Fitting a nanobody to the phosphatase PhoE

A protein surface that mixes aromatic rings with charged side chains poses a problem of balance: a binder gains by covering the rings, but pays for any charge it takes out of water without a partner. We meet such a surface on PhoE, a broad specificity phosphatase from Pseudomonadota. All the structures and binding effects here come from a model that predicts structures, and none from the bench.

Here is the target: MGQIYLVRHGQASFGAANYDHLSTLGFEQARLLGQWFANSRQTFNRVVCGGMVRHRQTADTCFSELPRALLADTEWITDPGFAEFDHVEVLVKHCPEFADPVRFKAYVANHPEPKRAFEHTFVAGMQRWMGGELDHDYTESWSGFQERCVGALERVAASAEPGDSTIVFTSGGVISAICKHLLDLPAQKSLELNWSIANCSVTKLQHRPGKTSLNYLNNYAHLEWLGEANSVTYR

And here is the starting nanobody: QVQLQESGGGLVQPGGSLRLSCAASGTIDEFDAMGWYRQAPGKERELVASILMGAIISYAESVEGRFTISRDNVKNTLYLQMNSLKPEDTAMYYCRDIFGESWGQGTQVTVSS

Modelled complex:
């Protein structure tokens, strides 16, 4: 029986052109996770990163806290199948004015509470993406994203030797898609789960040939035990 | 709330360049919208450039091709690179957290021959 640990990256800040990056708190969350693994003497045969900068930064920071003896023979892999979906495409396909300078300026001027209006628009964009009727609009449909995430999980599982422990540094949308698959969740419940998965939380799976099952979901005890107030975040 | 501090303004000749910086304190939301505004003497404050969700960039027609907005999340700093400056770009430039409705104090840019 093998073990697969899915980690949501530490808190990130969007807004830097050309980069995704952890915030200062995101690095601290990853450090605390590493200390937690070190104290429990958890070992890993493989480290898988989802190909985003924030995934790698979380992994590197977490593993910087592990004793060298626990790192012996650990394989590092990048698998883009664990990359997050494109939030910008989801928004812009639903609401093209956000990609048009004149129309975005008008949007801001026409809404006295532009953040609330934007949040409602983004939720509608997610529903449009998940609906399936307009799949041809997207580079990656919601069903395609689901298949990609499950495929990435299946590659990790299929390549595992008995007793292997694999840790995957990924994002909340990917973890939610995997949980939807394993638990047969309705699409709406998968979306709700995505928003509940904490940064640097751990979701543990158990694997044997022909079966992967959920062991625990969204564990962030290391943040509550070791962290300062406000260490638990959902971004 | 985010506190914003602009810097980098000054006096420059036409055709010159300046880089404005806006240091932000506090936590920035994943769905943020940050922008640069300017106000010329006797005119209303206008949006010059904005960046939404760190990826969706918009420019006013008068500055497109000459100005570049960018952001460094590690330093929590918003930038405006202004090239090929014209006398018409003379204004007080303000940084804004658009969704948080916070403004900086402004930095003066003067382009004179």
């Amino acid at each position: 029986m093998g073990q697969i640990y899915l980690v949501r990256h530490g808190q990130a800040s969007f807004g830097a052109a050309n980069y995704d990056h952890l915030s200062t708190l995101g690095f601290e969350q990853a450090r605390l996770l590493g200390q937690w693994f070190a104290n429990s003497r958890q070992t890993f045969n493989r480290v898988v990163c989802g190909g985003m900068v924030r995934h790698r930064q979380t992994a590197d920071t977490c593993f910087s806290e592990l004793p060298r003896a626990l790192l012996a023979d650990t394989e590092w892999i990048t698998d883009p199948g664990f990359a997050e979906f494109d939030h910008v495409e989801v928004l812009v396909k639903h609401c093209p004015e956000f990609a048009d300078p004149v129309r975005f300026k008008a949007y801001v001027a026409n809404h006295p509470e532009p953040k609330r209006a934007f949040e409602h628009t983004f939720v509608a964009g997610m529903q449009r993406w998940m609906g399936g009727e307009l799949d041809h609009d997207y580079t990656e449909s919601w069903s395609g994203f689901q298949e990609r995430c499950v495929g990435a999980l299946e590659r990790v599982a299929a390549s595992a030797e008995p007793g292997d422990s694999t840790i995957v540094f990924t994002s909340g949308g990917v973890i939610s898609a995997i949980c939807k698959h394993l638990l047969d969740l309705p699409a709406q419940k998968s979306l709700e789960l995505n928003w509940s998965i904490a940064n640097c939380s751990v979701t543990k799976l158990q694997h044997r040939p022909g079966k992967t099952s959920l062991n625990y979901l969204n564990n962030y005890a290391h943040l509550e035990w070791l962290g300062e107030a406000n260490s638990v975040t959902y971004r | 709330q985010v506190q914003l501090q602009e810097s980098g303004g000054g006096l420059v000749q036409p055709g010159g360049s300046l880089r404005l910086s806006c240091a932000a304190s506090g936590t920035i939301d994943e769905f943020d919208a940050m922008g640069w505004y300017r106000q010329a003497p006797g005119k209303e404050r206008e949006l010059v450039a904005s960046i939404l969700m760190g990826a969706i960039i918009s420019y006013a027609e008068s500055v497109e091709g000459r100005f570049t907005i960018s952001r460094d999340n590690v330093k929590n700093t918003l930038y405006l690179q202004m090239n090929s400056l014209k006398p018409e770009d003379t204004a007080m430039y303000y940084c804004r957290d658009i969704f948080g409705e916070s403004w900086g104090q402004g930095t003066q840019v003067t382009v004179s021959s």

Numbering runs sequentially along each chain, with no antibody scheme. At the start, the binder's CDR2 loop lies against the target's H87, V88, F98 and F104, CDR3 reaches V108, P114, K115 and F118, and CDR1 meets K115, F118 and F122. Each step makes substitutions in the best design so far, which we call the parent.

We begin with S50M and G54D in CDR2, which together are predicted to boost binding. Serine only grazes the target's F104, whereas methionine lies against F98, P101 and F104. Aspartate settles on the target's F14 and forms a salt bridge with R235. Either gain could help, and the whole nanobody also shifts, so we cannot divide the credit. This becomes the parent.

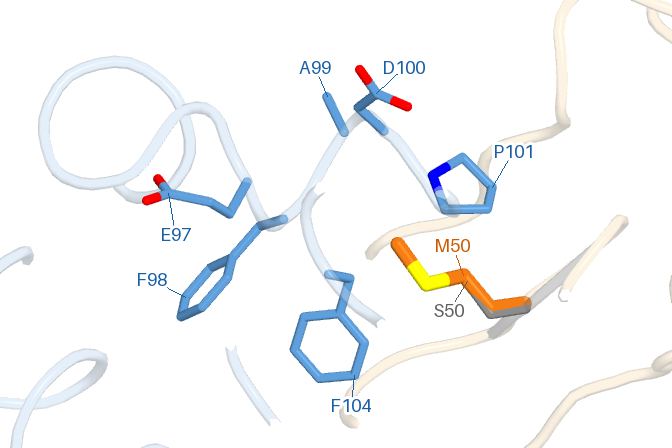
S50M near target F98, P101 and F104, with the old binder laid onto the new pose, the old side chain gray, the new one orange and target residues blue. Dashes in these pictures mark polar contacts in a single prediction; the text counts only contacts that most of the models share.

Next come L52K and M53Y in CDR2, and they are predicted to diminish binding sharply. In the parent, leucine touches the target's F98, F104 and F118, and methionine touches F118 and F122. The variant cannot be placed reliably, so its contacts are unknown, but burying a charged lysine among those rings is probably costly.

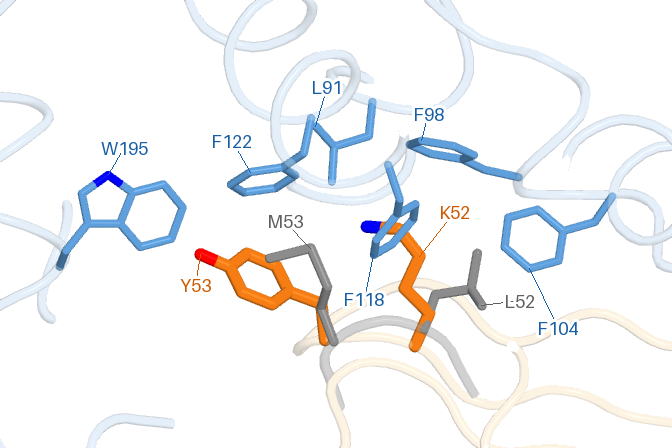
L52K and M53Y laid onto the parent's pose, near target F98, F104, F118 and F122.

Pairing I28L in CDR1 with S58R in CDR2 greatly diminishes predicted binding. The isoleucine has no lasting contact, while the serine rests on the target's A99. No dependable complex emerges, and one plausible reading is that arginine is too long for the space serine occupies.

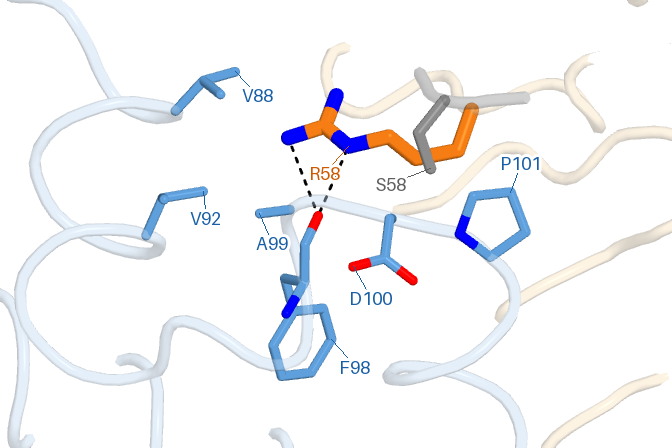
S58R beside target F98, A99, D100 and P101.

Now take M50S with L52F, both in CDR2: the pair is predicted to diminish binding severely. Returning to serine removes the side chain that covers the target's F98, P101 and F104, and phenylalanine brings a rigid ring to leucine's place. Either might explain why the nanobody finds no settled position.

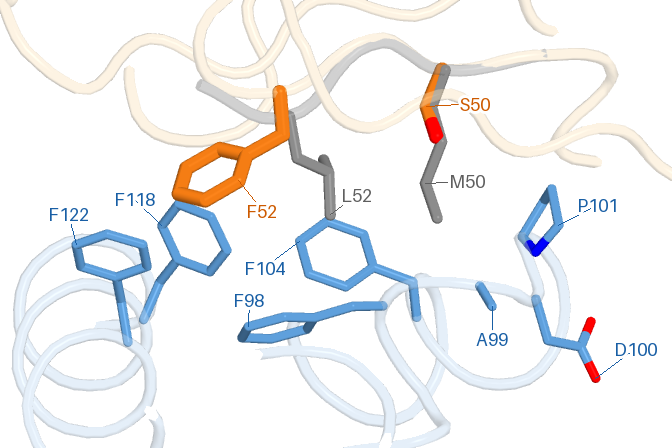
M50S and L52F laid onto the parent's pose, near target F98, P101, F104 and F118.

With L52M in CDR2 and F99D in CDR3, predicted binding diminishes steeply. The binder's F99 spans the target's F104, P114, K115 and F118. Aspartate could in principle pair with that lysine, but it gives up a broad nonpolar face, and the model offers no trustworthy arrangement. The methionine may share the blame.

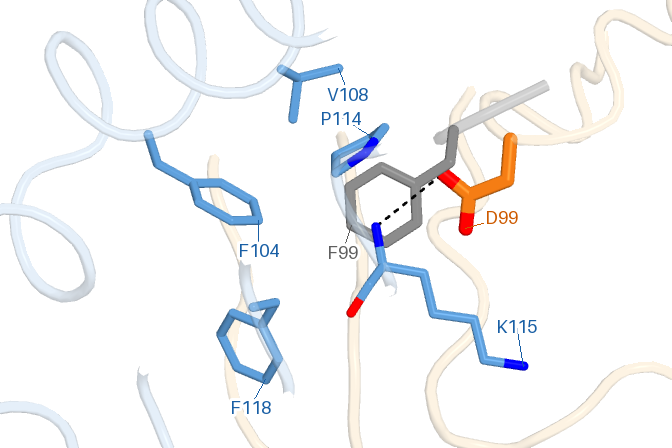
F99D among target F104, P114, K115 and F118.

The CDR3 substitutions I98Y and F99Y are predicted to diminish binding by a wide margin. Both original side chains touch the target's F104, and with tyrosines the nanobody's position becomes uncertain. Extra bulk at 98, or a hydroxyl with no partner at 99, could be responsible.

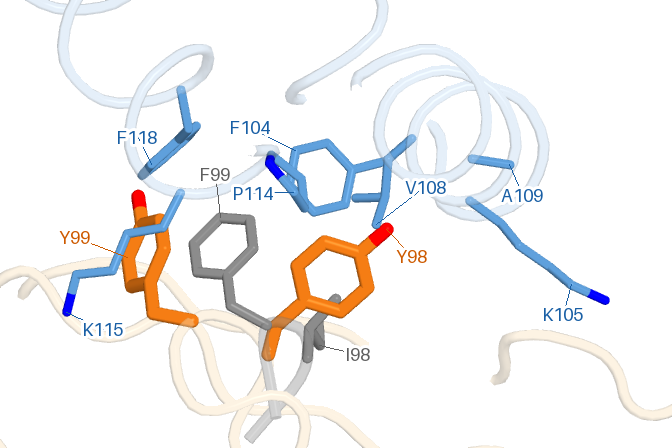
I98Y and F99Y laid onto the parent's pose, near target F104, V108, P114 and F118.

Combining F31M in CDR1 with I56L in CDR2 is predicted to boost binding. The binder's F31 by now only brushes the target's F118, so little seems lost when methionine makes no stable contact. Leucine at 56 keeps the target's F98 and trades L91 for V88 and V92. Its different branching may suit that nonpolar patch, though neither change is tested alone. Both carry forward.

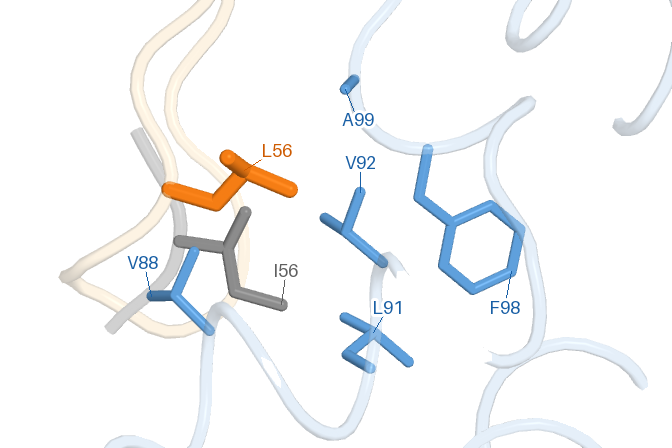
I56L beside target V88, L91, V92 and F98.

From this new parent, L56E in CDR2 and F99V in CDR3 are predicted to diminish binding heavily. Glutamate would bring charge to the target's V88, V92 and F98, and valine is probably too short to reach from F104 to F118 as phenylalanine does. We can only infer this, since the variant's placement is unresolved.

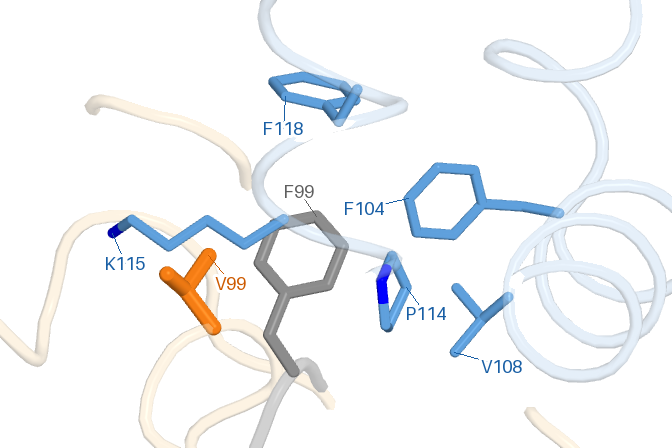
F99V laid onto the parent's pose, near target F104, V108, P114 and F118.

Here we have D32N in CDR1 with L52W and S58V in CDR2, and modelled binding diminishes drastically. Asparagine removes the charge that pairs with the target's K115, though also a repulsion near E119. Tryptophan may crowd the target's phenylalanines, and valine may crowd A99 and P101. Without a credible complex, these causes remain tangled.

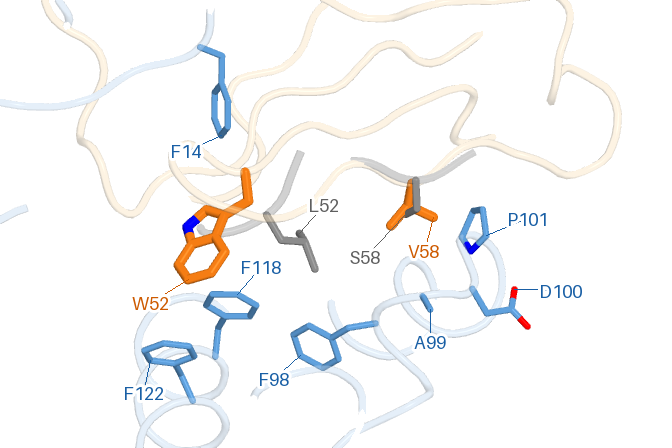
L52W and S58V near target F98, A99, P101 and F118.

S58P in CDR2 and F99T in CDR3 are predicted to diminish binding greatly, again with no reliable placement. Proline could distort the strand that lies against the target's A99 and P101, while a small, polar threonine probably leaves much of the patch around V108 and F118 uncovered.

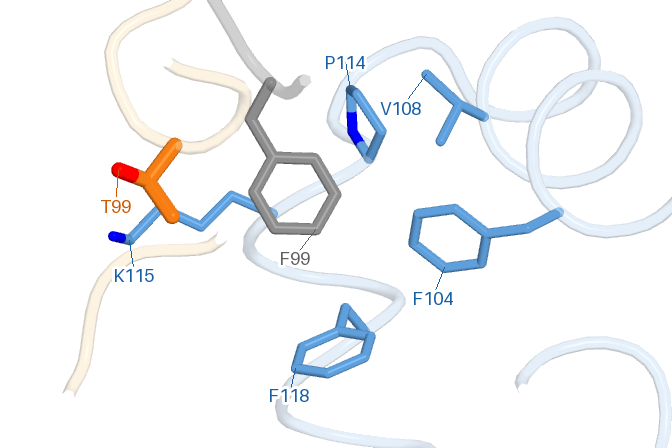
F99T laid onto the parent's pose, near target F104, V108, P114 and F118.

Two alanines in CDR2, D54A and S58A, leave predicted binding essentially unchanged. Position 54 still touches the target's F14, and position 58 still touches A99 and P101. The aspartate has no salt bridge in this parent, and it appears that neither its charge nor the serine hydroxyl is essential here. We keep the parent.

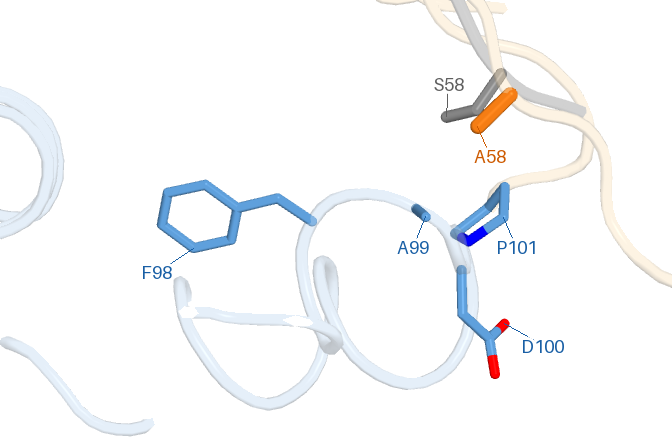
S58A beside target A99 and P101.

With L52V, D54V and A55F, all in CDR2, predicted binding stays about level. The shorter valine at 52 loses the target's F98, but valine at 54 adds Y19, and phenylalanine at 55 lies against H87, V88 and L91. Gains and losses may cancel, and the parent stands.

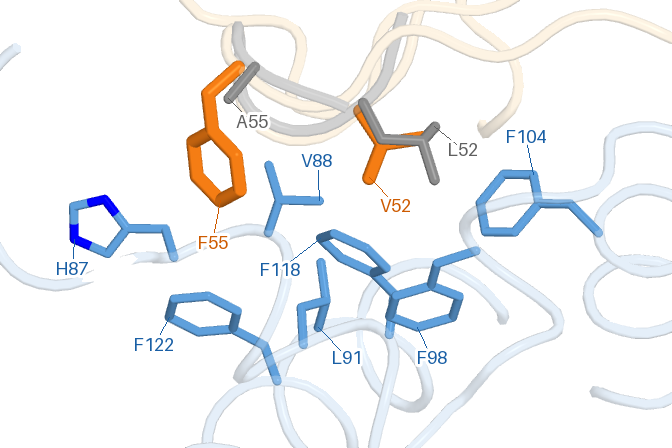
A55F and L52V near target H87, V88, L91, F104 and F118.

Turning to D54E and S58N in CDR2, we find they are predicted to diminish binding. Glutamate gains a salt bridge with the target's R54, and asparagine a hydrogen bond to the backbone of F98. Meanwhile the binder's M50 and L52 come away from the target's P101 and F104, respectively. The new polar contacts perhaps fail to repay that lost packing.

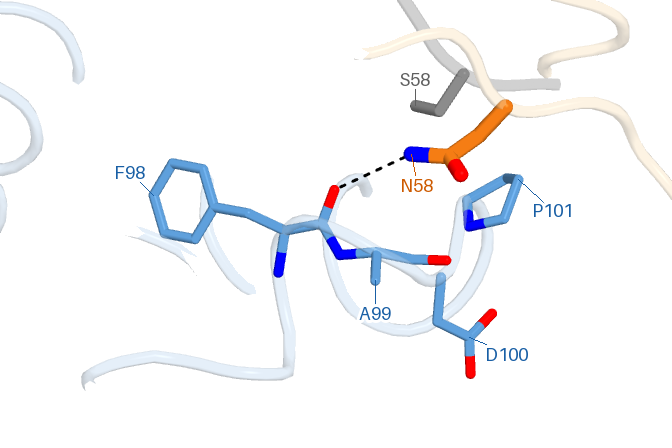
S58N beside target F98, A99 and P101.

D29E in CDR1 together with L52Y in CDR2 is predicted to diminish binding sharply, and no convincing complex forms. Glutamate keeps the charge that pairs with the target's R235, though at a longer reach. Tyrosine is the likelier cause, since it brings bulk and a hydroxyl among the target's F98, F104 and F118.

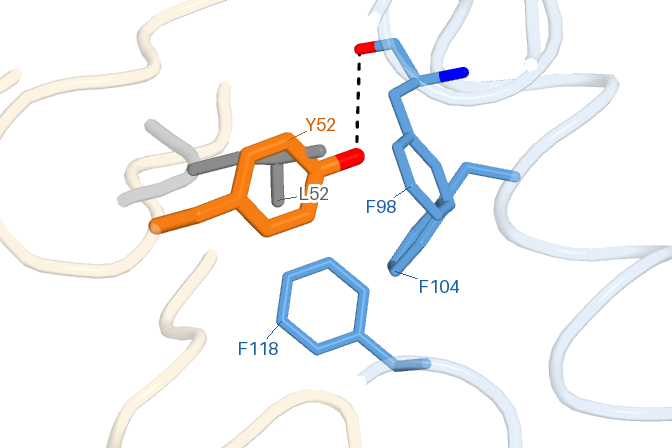
L52Y among target F98, F104 and F118.

The CDR2 pair M53F and Y59R diminishes predicted binding. At 53, the ring keeps the target's F118 but exchanges F122 for F14, and the binder's F99 loses the target's V108. Arginine, like tyrosine, only skims the target's P101. Flexible methionine may fit better, but the contacts do not settle the cause.

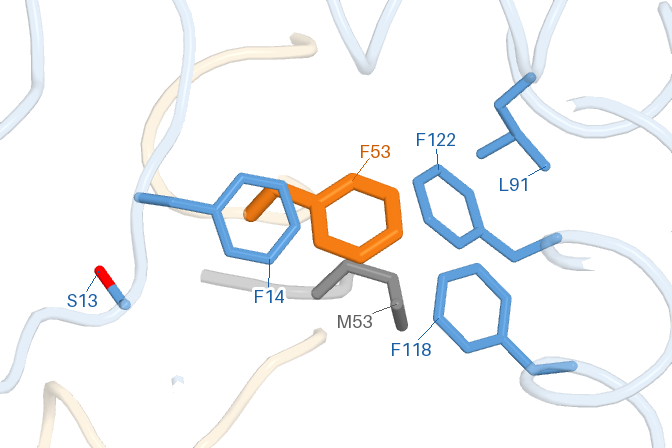
M53F near target F14, F118 and F122.

D29G and E30R in CDR1, with A55I in CDR2, are predicted to boost binding. Isoleucine rests on the target's H87, which alanine hardly reached. Glycine gives up a salt bridge with the target's R235, and arginine only brushes that residue, so their contacts explain no gain. Elsewhere, the binder's I57 and T68 meet the target's F14 and A16, and the binder's R71 forms a backbone hydrogen bond with F14. A closer fit to that loop may be what helps. All three substitutions carry forward.

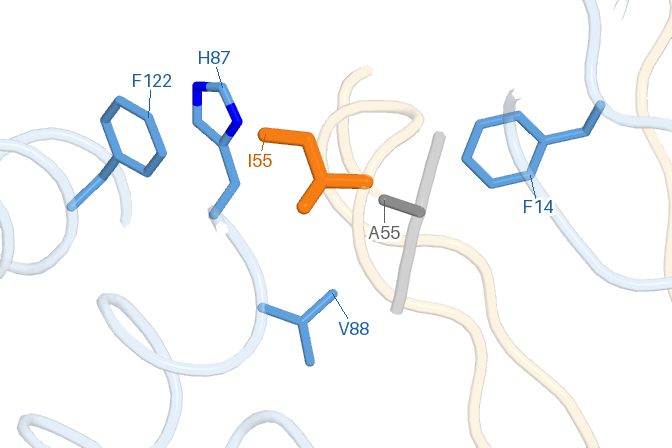
A55I near target F14, H87 and V88.

R30K in CDR1, Y59F in CDR2 and F99H in CDR3 are predicted to diminish binding severely. Positions 30 and 59 scarcely meet the target before or after, which points toward 99. Histidine keeps the target's V108, P114, K115 and F118 but loses F104, and its smaller, more polar ring probably suits this patch poorly.

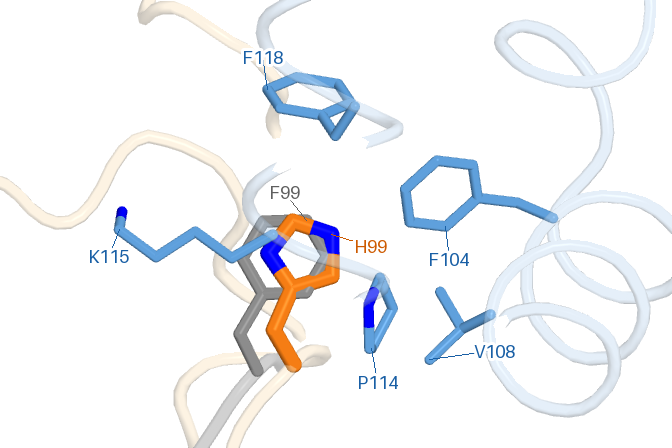
F99H near target F104, V108, P114, K115 and F118.

The best design overall therefore carries D29G, E30R, F31M, S50M, G54D, A55I and I56L. It is predicted to bind far better than the start, with a confidently modelled interface.

Here is its sequence: QVQLQESGGGLVQPGGSLRLSCAASGTIGRMDAMGWYRQAPGKERELVAMILMDILISYAESVEGRFTISRDNVKNTLYLQMNSLKPEDTAMYYCRDIFGESWGQGTQVTVSS

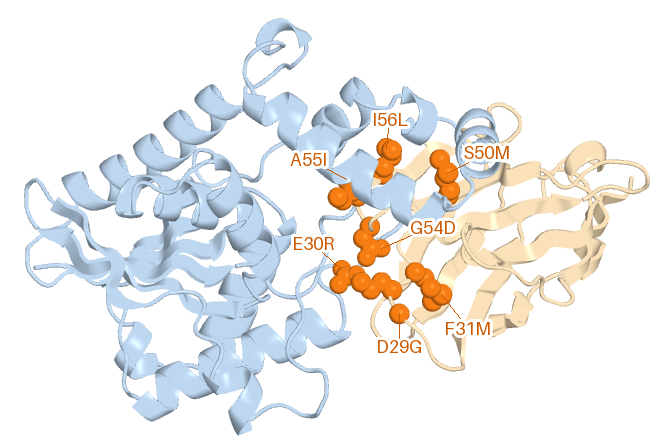
The whole final complex, with the target pale blue, the binder pale orange and side chains that differ from the start as orange spheres.

So what does this target want? The predictions favor closely fitted nonpolar side chains over its F98, F104, F118 and F122. On the binder, that means methionine at 50 and 53, leucine at 52, and phenylalanine at 99, where every replacement comes with a large predicted loss, though always alongside other substitutions. They also favor leucine at 56 against the target's V88 and V92, a larger nonpolar residue at 55 against H87, and a small serine or alanine at 58. Around this core, the binder's R71 and N73 hydrogen-bond to the target's backbone from A12 to F14, and the binder's D32 and D54 pair with the target's R235.

The predictions argue against charge at binder positions 52, 56 and 99, aromatic rings at 52, and bulk or proline at 58. They favor preserving the nonpolar core over adding polar contacts at its expense.